A lone tryptophan, set in a β-strand, is the most distinctive residue of this site on a cadherin domain of human Cadherin-23. The binder is a 77-residue minibinder. All structures and outcomes here come from structure prediction, and no binding was measured.

Target sequence: LQSSYEASVPEDIPEGHSILQLKATDADEGEFGRVWYRILHGNHGNNFRIHVSNGLLMRGPRPLDRERNSSHVLIVEAYNHDLGPMRSSVRVIVYVEDINDEAPVF

Starting binder: SIYKRKAKKAERKFKKFVKENEKKLSGKELVHELYDEFYGMDNFNVSYDKKKNTLTLDVALPGDGTLYVFTTPVKQQ

Computed backbone of the complex, before any changes:
């Protein structure tokens, strides 16, 4: 498990587009496919969503706005669904890049 | 249990929202709006099946060993 992840996305990334595939495993747990994911912090603008069972981080329903936030720091938690669960979290930093300019070329 | 009650509440909100909006929103638009409607709720997916014309809500509640799956048809004109 990495302690942090980074990704860069264009400001105009479409809703539902993949940003980063996260994977949490715990060999001591042994329950593959029972790890669930959630964004614990940093998604106040509803700009991101994560697939609960496969860990795919995606652009959420609200668009990115680089002037408001040039980067987003998310805390993603992975946990087992059993009662008394083991939990781990990771920091994800998403940098928002300027939309490419259409500079003319002769 | 408290988990079953939370899951039933999510099911009711989901089905009510779909019923109220299915005539004016496409399946894809319903998915978009449902993600806004459930903002703040942990651990869910919404998906649309074009072939069956159905929406599915998956809910994973912390501390519960059950993934709750709720499916509803979309009754567009």

Each round makes substitutions in the reference, the best design so far. The first reference is the starting binder, which cannot be placed on the target with confidence.

## Round 1: N43E

In the computational screen, N43E is predicted to weaken binding. It puts a negative charge on a binder loop. Neither version has a reliable pose, so contacts cannot explain the loss.

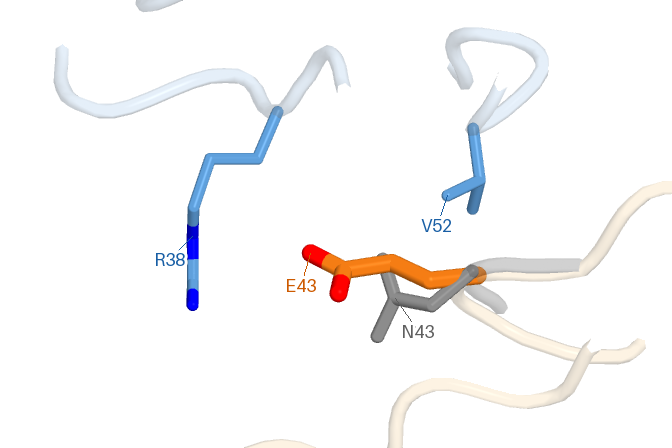
N43E, with the old side chain gray, the new one orange and target Arg38 and Val52 blue, the old binder overlaid on the new pose. Throughout, dashed lines are the polar contacts of just the one model drawn; the text counts only contacts that most of the models share.

## Round 2: D42A

For D42A, the predicted verdict is neutral. The binder loop gives up a carboxylate, and Ala42 finds no lasting partner on the target. The reference stays.

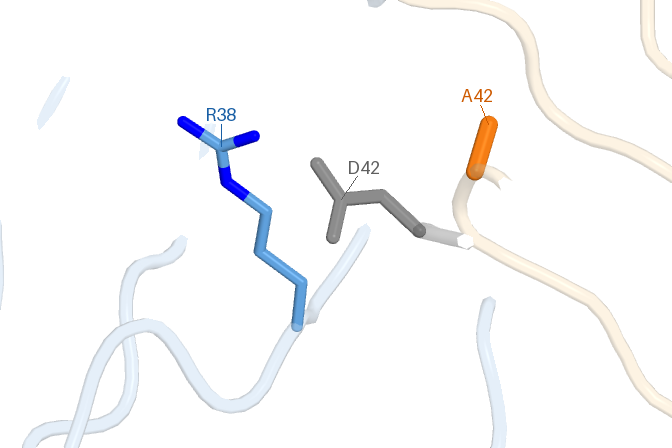
D42A beside target Arg38.

## Round 3: H32Y and Y35S

After H32Y and Y35S, the binder is expected to hold the target more loosely than the reference does. Its second helix gains a phenol at one position and loses one a turn later. Neither design docks convincingly, and the two effects cannot be separated.

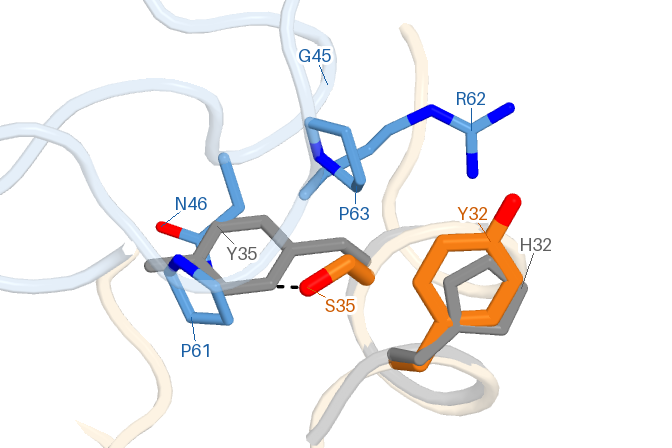
H32Y and Y35S near target Asn46, Pro61 and Arg62, with the old binder overlaid on the new pose.

## Round 4: D58E

The screen predicts that D58E leaves binding about unchanged. The acid on the binder's second strand grows by one methylene, but only grazes target His51. The substitution is not kept.

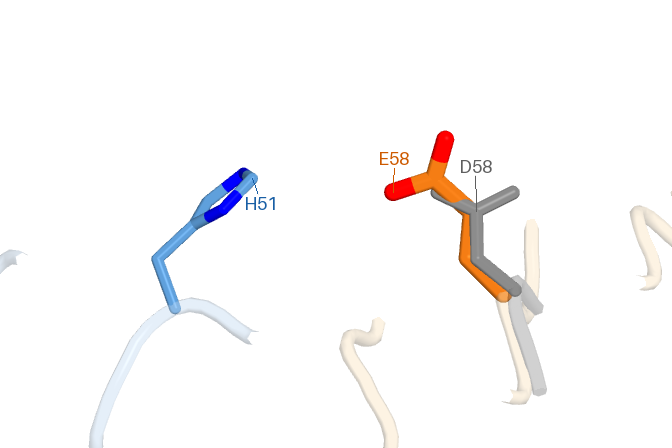
D58E beside target His51.

## Round 5: D64L

The computed verdict on D64L is a loss. A charged residue in a binder loop becomes hydrophobic, but with no dependable pose before or after, the cause remains open.

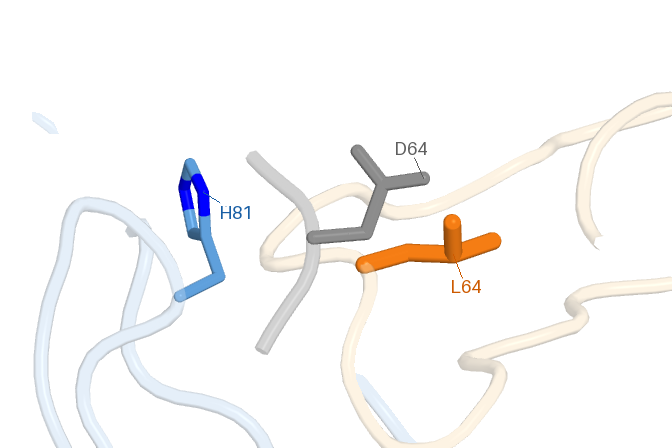
D64L beside target His81.

## Round 6: F44I

With F44I, the modelled hold is looser than the reference's. Replacing an aromatic ring with a smaller, branched side chain may disturb packing around the binder's first strand, though neither pose is certain enough to tell.

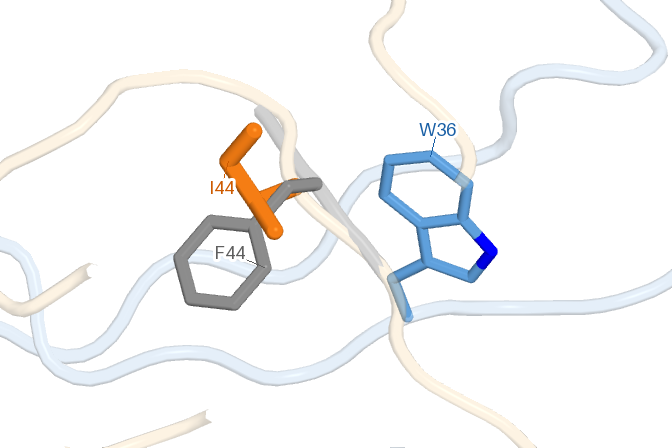
F44I near target Trp36, with the old binder overlaid on the new pose.

## Round 7: N45S and D58E

Together, N45S and D58E are predicted to strengthen binding, and this variant becomes the reference. The binder now has a defined pose. Ser45, on its first strand, rests against target His51 and Val52 and hydrogen bonds to the Val52 backbone. Binder Glu58 hydrogen bonds to target Ser53.

A small serine plausibly lets the strand approach closely while the longer acid reaches its partner. D58E alone is neutral, so N45S appears necessary for this gain, but it is never tested alone.

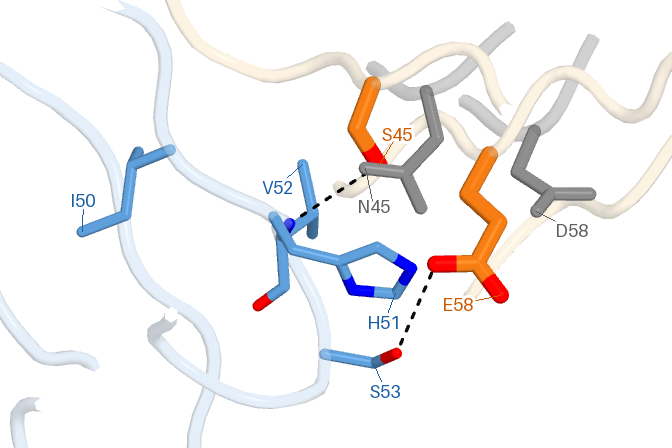
N45S and D58E with target Ile50, His51, Val52 and Ser53.

## Round 8: A60F

For A60F, the prediction is a loss. In the reference, binder loop residue Ala60 nestles against target Trp36 and Tyr79, and its backbone hydrogen bonds to Tyr79. With phenylalanine the pose becomes uncertain, suggesting that these aromatics leave room for a methyl group but not another ring.

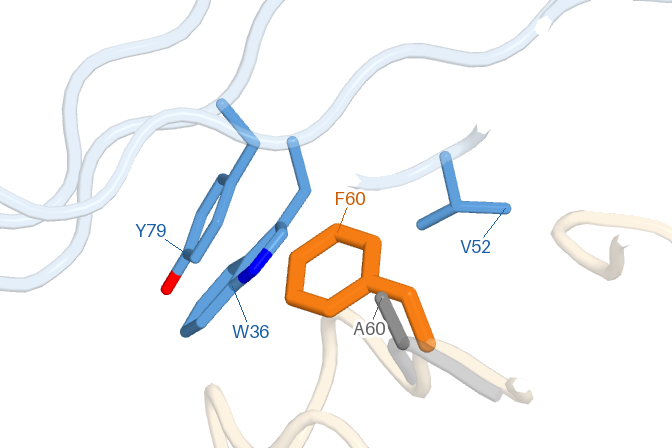
A60F with target Trp36, Val52 and Tyr79.

## Round 9: Y35F

After Y35F, the binder is predicted to hold on far more loosely than the reference. Tyr35, on its second helix, lies against target Arg49 and Pro61, whereas the variant has no reliable placement. Only the hydroxyl is removed, so a polar role near the arginine seems plausible, although the contacts show no hydrogen bond from that group.

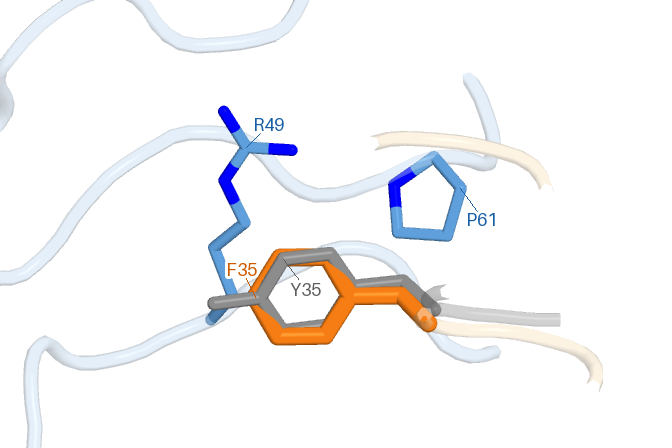
Y35F with target Arg49 and Pro61, the variant overlaid on the earlier pose.

## Round 10: E58G and G65D

In the screen, E58G with G65D is predicted to weaken binding greatly. In the reference, binder Glu58 hydrogen bonds to target Ser53, and the backbone of binder Gly65 to target His81. The variant cannot be docked confidently. Removing the glutamate or restricting a flexible loop glycine could each be responsible.

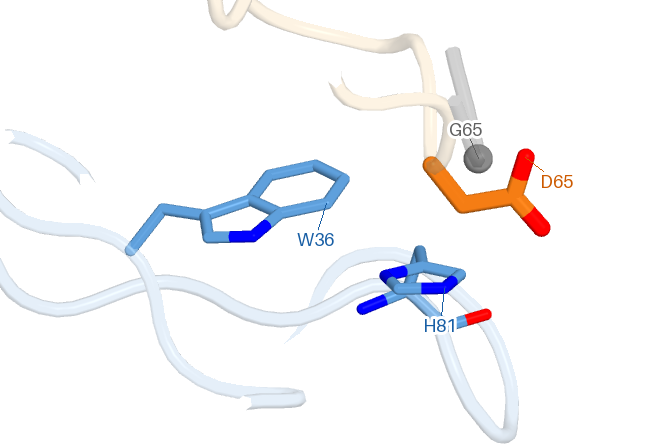
G65D with target Trp36 and His81, the variant overlaid on the earlier pose.

## Round 11: G63A

The computed verdict on G63A is neutral. Neither residue keeps a contact with the target from this binder loop. The hydrogen bond from binder Ala60 to target Tyr79 disappears at no evident cost, and the reference stays.

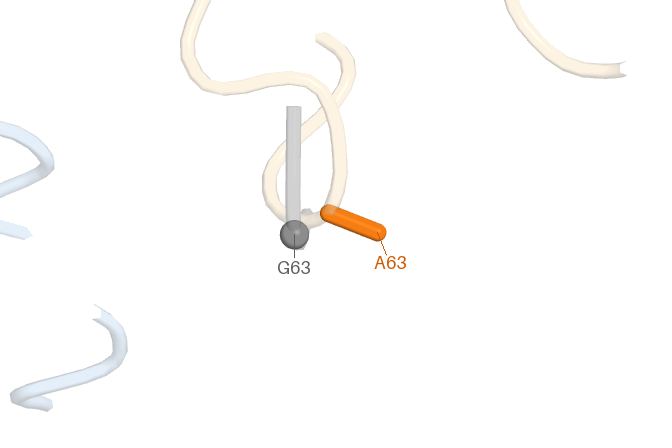
G63A, with no target residue near enough to draw.

## Round 12: D64I

With D64I, the modelled hold is about as tight as the reference's. Binder Asp64 brushes target Trp36 and His81, while isoleucine brushes His81 and Leu83, consistent with a peripheral position.

Elsewhere, binder Asp36 and Asn43 settle against target Pro61 and Arg38 respectively, and binder Tyr39 hydrogen bonds to the backbone of target Asn43. The bond from binder Ala60 to target Tyr79 is lost. These shifts bring no net benefit, and Asp64 stays.

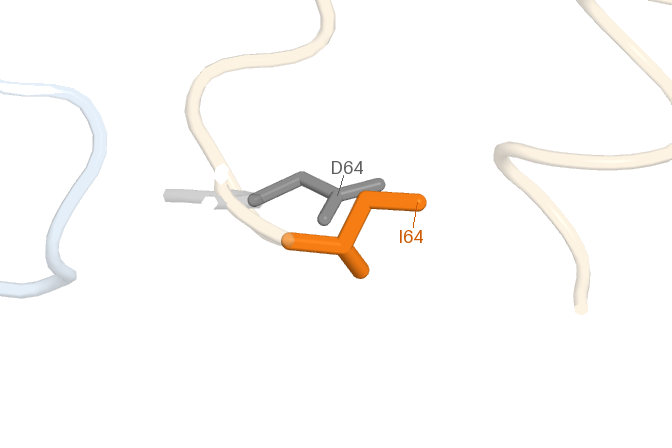
D64I, with no target residue close enough to show.

## Round 13: H32N and D42L

The screen predicts little change in binding from H32N with D42L. Binder Asn32 still lies against target Glu15 and Pro61 but lacks the histidine's hydrogen bond to Glu15. Binder Leu42 gives up the aspartate's salt bridge to target Arg38 and only skims Arg38 and Ile39.

As in the previous round, binder Asp36 and Asn43 gain packing and Ala60 loses its hydrogen bond. The lost polar contacts may be worth little, or the new packing may offset them. Neither substitution is kept.

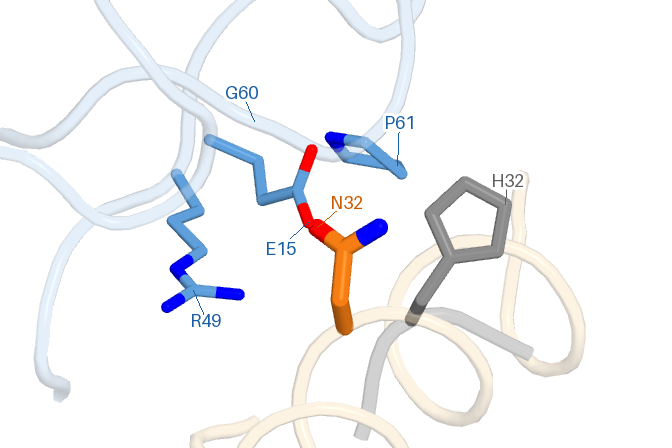
H32N with target Glu15, Arg49, Gly60 and Pro61.

## Round 14: E58V

For E58V, the predicted verdict is a large loss. Valine generally suits a strand, but it cannot replace the hydrogen bond from binder Glu58 to target Ser53, and the pose becomes unreliable. This position probably needs both reach and a polar tip.

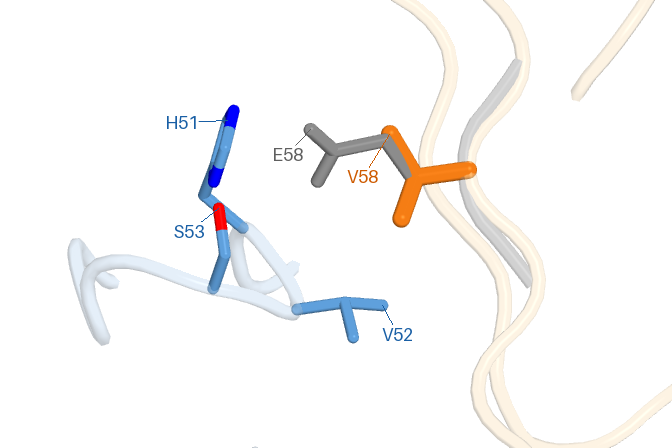
E58V with target His51, Val52 and Ser53, the variant overlaid on the earlier pose.

## Round 15: V31Q

After V31Q, the expected hold is looser than the reference's. Binder Val31 makes only glancing contact with target Arg49, yet glutamine leaves the placement uncertain. So slight a contact explains little, and the longer, polar side chain may instead upset the packing of the binder's second helix.

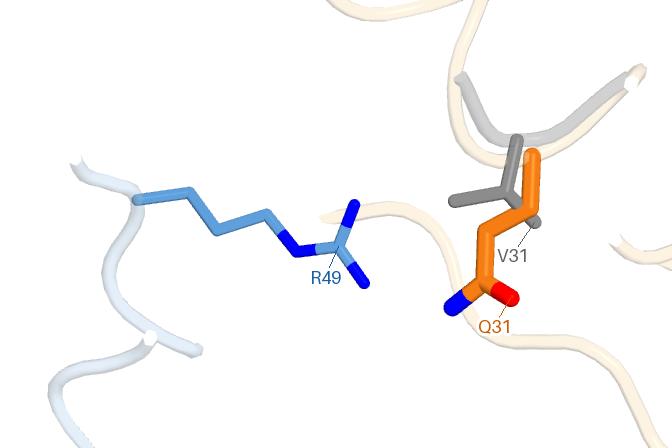
V31Q near target Arg49, the variant overlaid on the earlier pose.

## Round 16: D36F

D36F is predicted to strengthen binding greatly, and it joins the reference. Asp36, on the binder's second helix, hydrogen bonds to target Asn46 and forms a salt bridge with target Arg62. Phenylalanine trades both for packing against target Pro61.

Aromatic rings pair well with proline rings, while exposed charges must compete with water. Covering the proline is therefore probably worth more than the polar contacts it replaces.

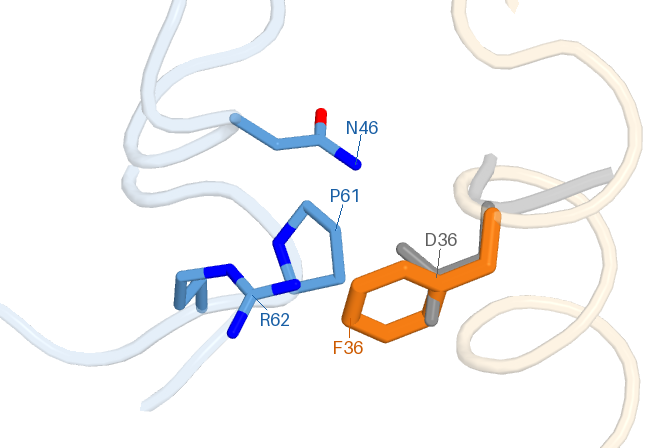
D36F with target Asn46, Pro61 and Arg62.

## Round 17: S45F

The computed verdict on S45F is a large loss. Binder Ser45 sits against target His51 and hydrogen bonds to the Val52 backbone, while the variant has no trustworthy pose. A phenyl ring cannot make that bond and is probably too bulky for so close an approach.

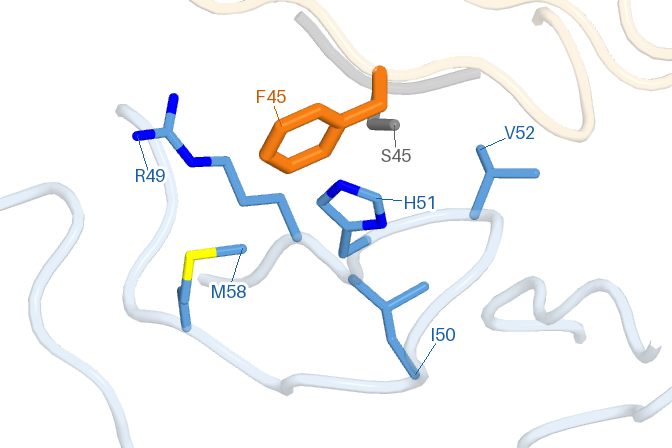
S45F with target Arg49, His51, Val52 and Met58.

## Round 18: L61F

With L61F, the binder is predicted to hold on far more tightly than the reference, which it replaces. Leu61, in a binder loop, has no persistent target contact, and phenylalanine only grazes target Tyr79. Binder Glu58 also gains a hydrogen bond to the backbone of target Ser53. The direct contact seems too light to explain the gain, so the ring may act by settling the loop and adjoining strand.

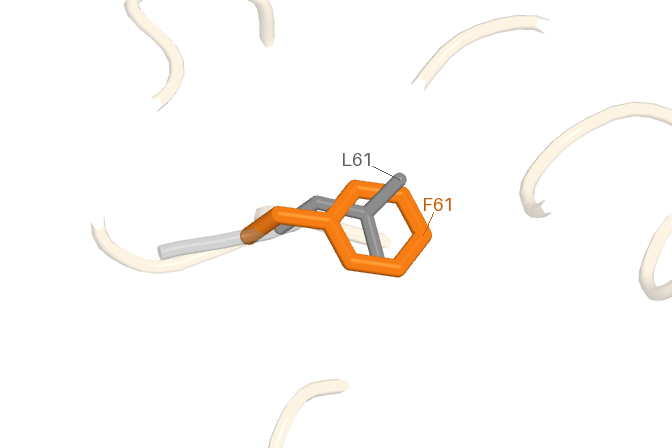
L61F, with no target residue near enough to draw.

## Round 19: G63Q

In the screen, G63Q is predicted to weaken binding. In this reference, binder Gly63 lightly touches target His81 and Arg87. Glutamine keeps neither contact, and binder Ala60 loses its hydrogen bond to target Tyr79. G63A loses that bond without penalty on an earlier reference, so the larger side chain, or a loop altered by Phe61, may matter more.

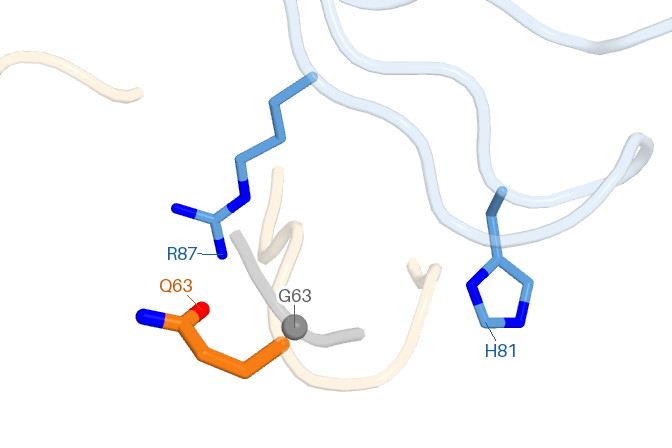
G63Q with target His81 and Arg87.

## What the predictions favor

The best design comes from round 18 and carries D36F, N45S, D58E and L61F. It has a confidently modelled interface and is predicted to bind far better than the start.

Final binder: SIYKRKAKKAERKFKKFVKENEKKLSGKELVHELYFEFYGMDNFSVSYDKKKNTLTLEVAFPGDGTLYVFTTPVKQQ

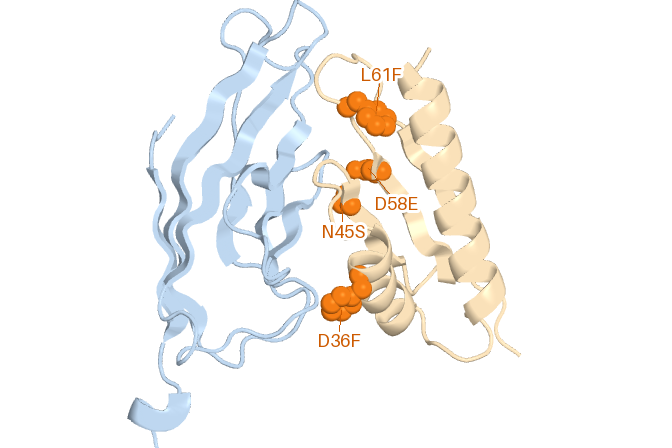
The final complex, with the target pale blue, the binder pale orange and the side chains that differ from the start as orange spheres.

On the binder's second helix, the predictions favor aromatics around target Pro61: phenylalanine at 36, which also meets Arg62 in the final model, and tyrosine at 35, hydroxyl included, beside Arg49. Against target His51, Val52 and Ser53, they favor polar side chains of suitable length, a small serine at binder position 45 and a longer glutamate at 58.

Target Trp36 and Tyr79 are covered by binder Ala60, with binder Pro62 on the tyrosine and Leu67 on the tryptophan. Here the predictions favor a small residue at 60 and phenylalanine at 61. Binder Tyr39 adds contacts with target His44 and Asn46, while the polar contacts of binder His32 and Asp42 appear replaceable.

The changes to avoid in the binder are bulky rings at 45 or 60, glutamine at 31 or 63, and loss of the polar tip at 35 or 58.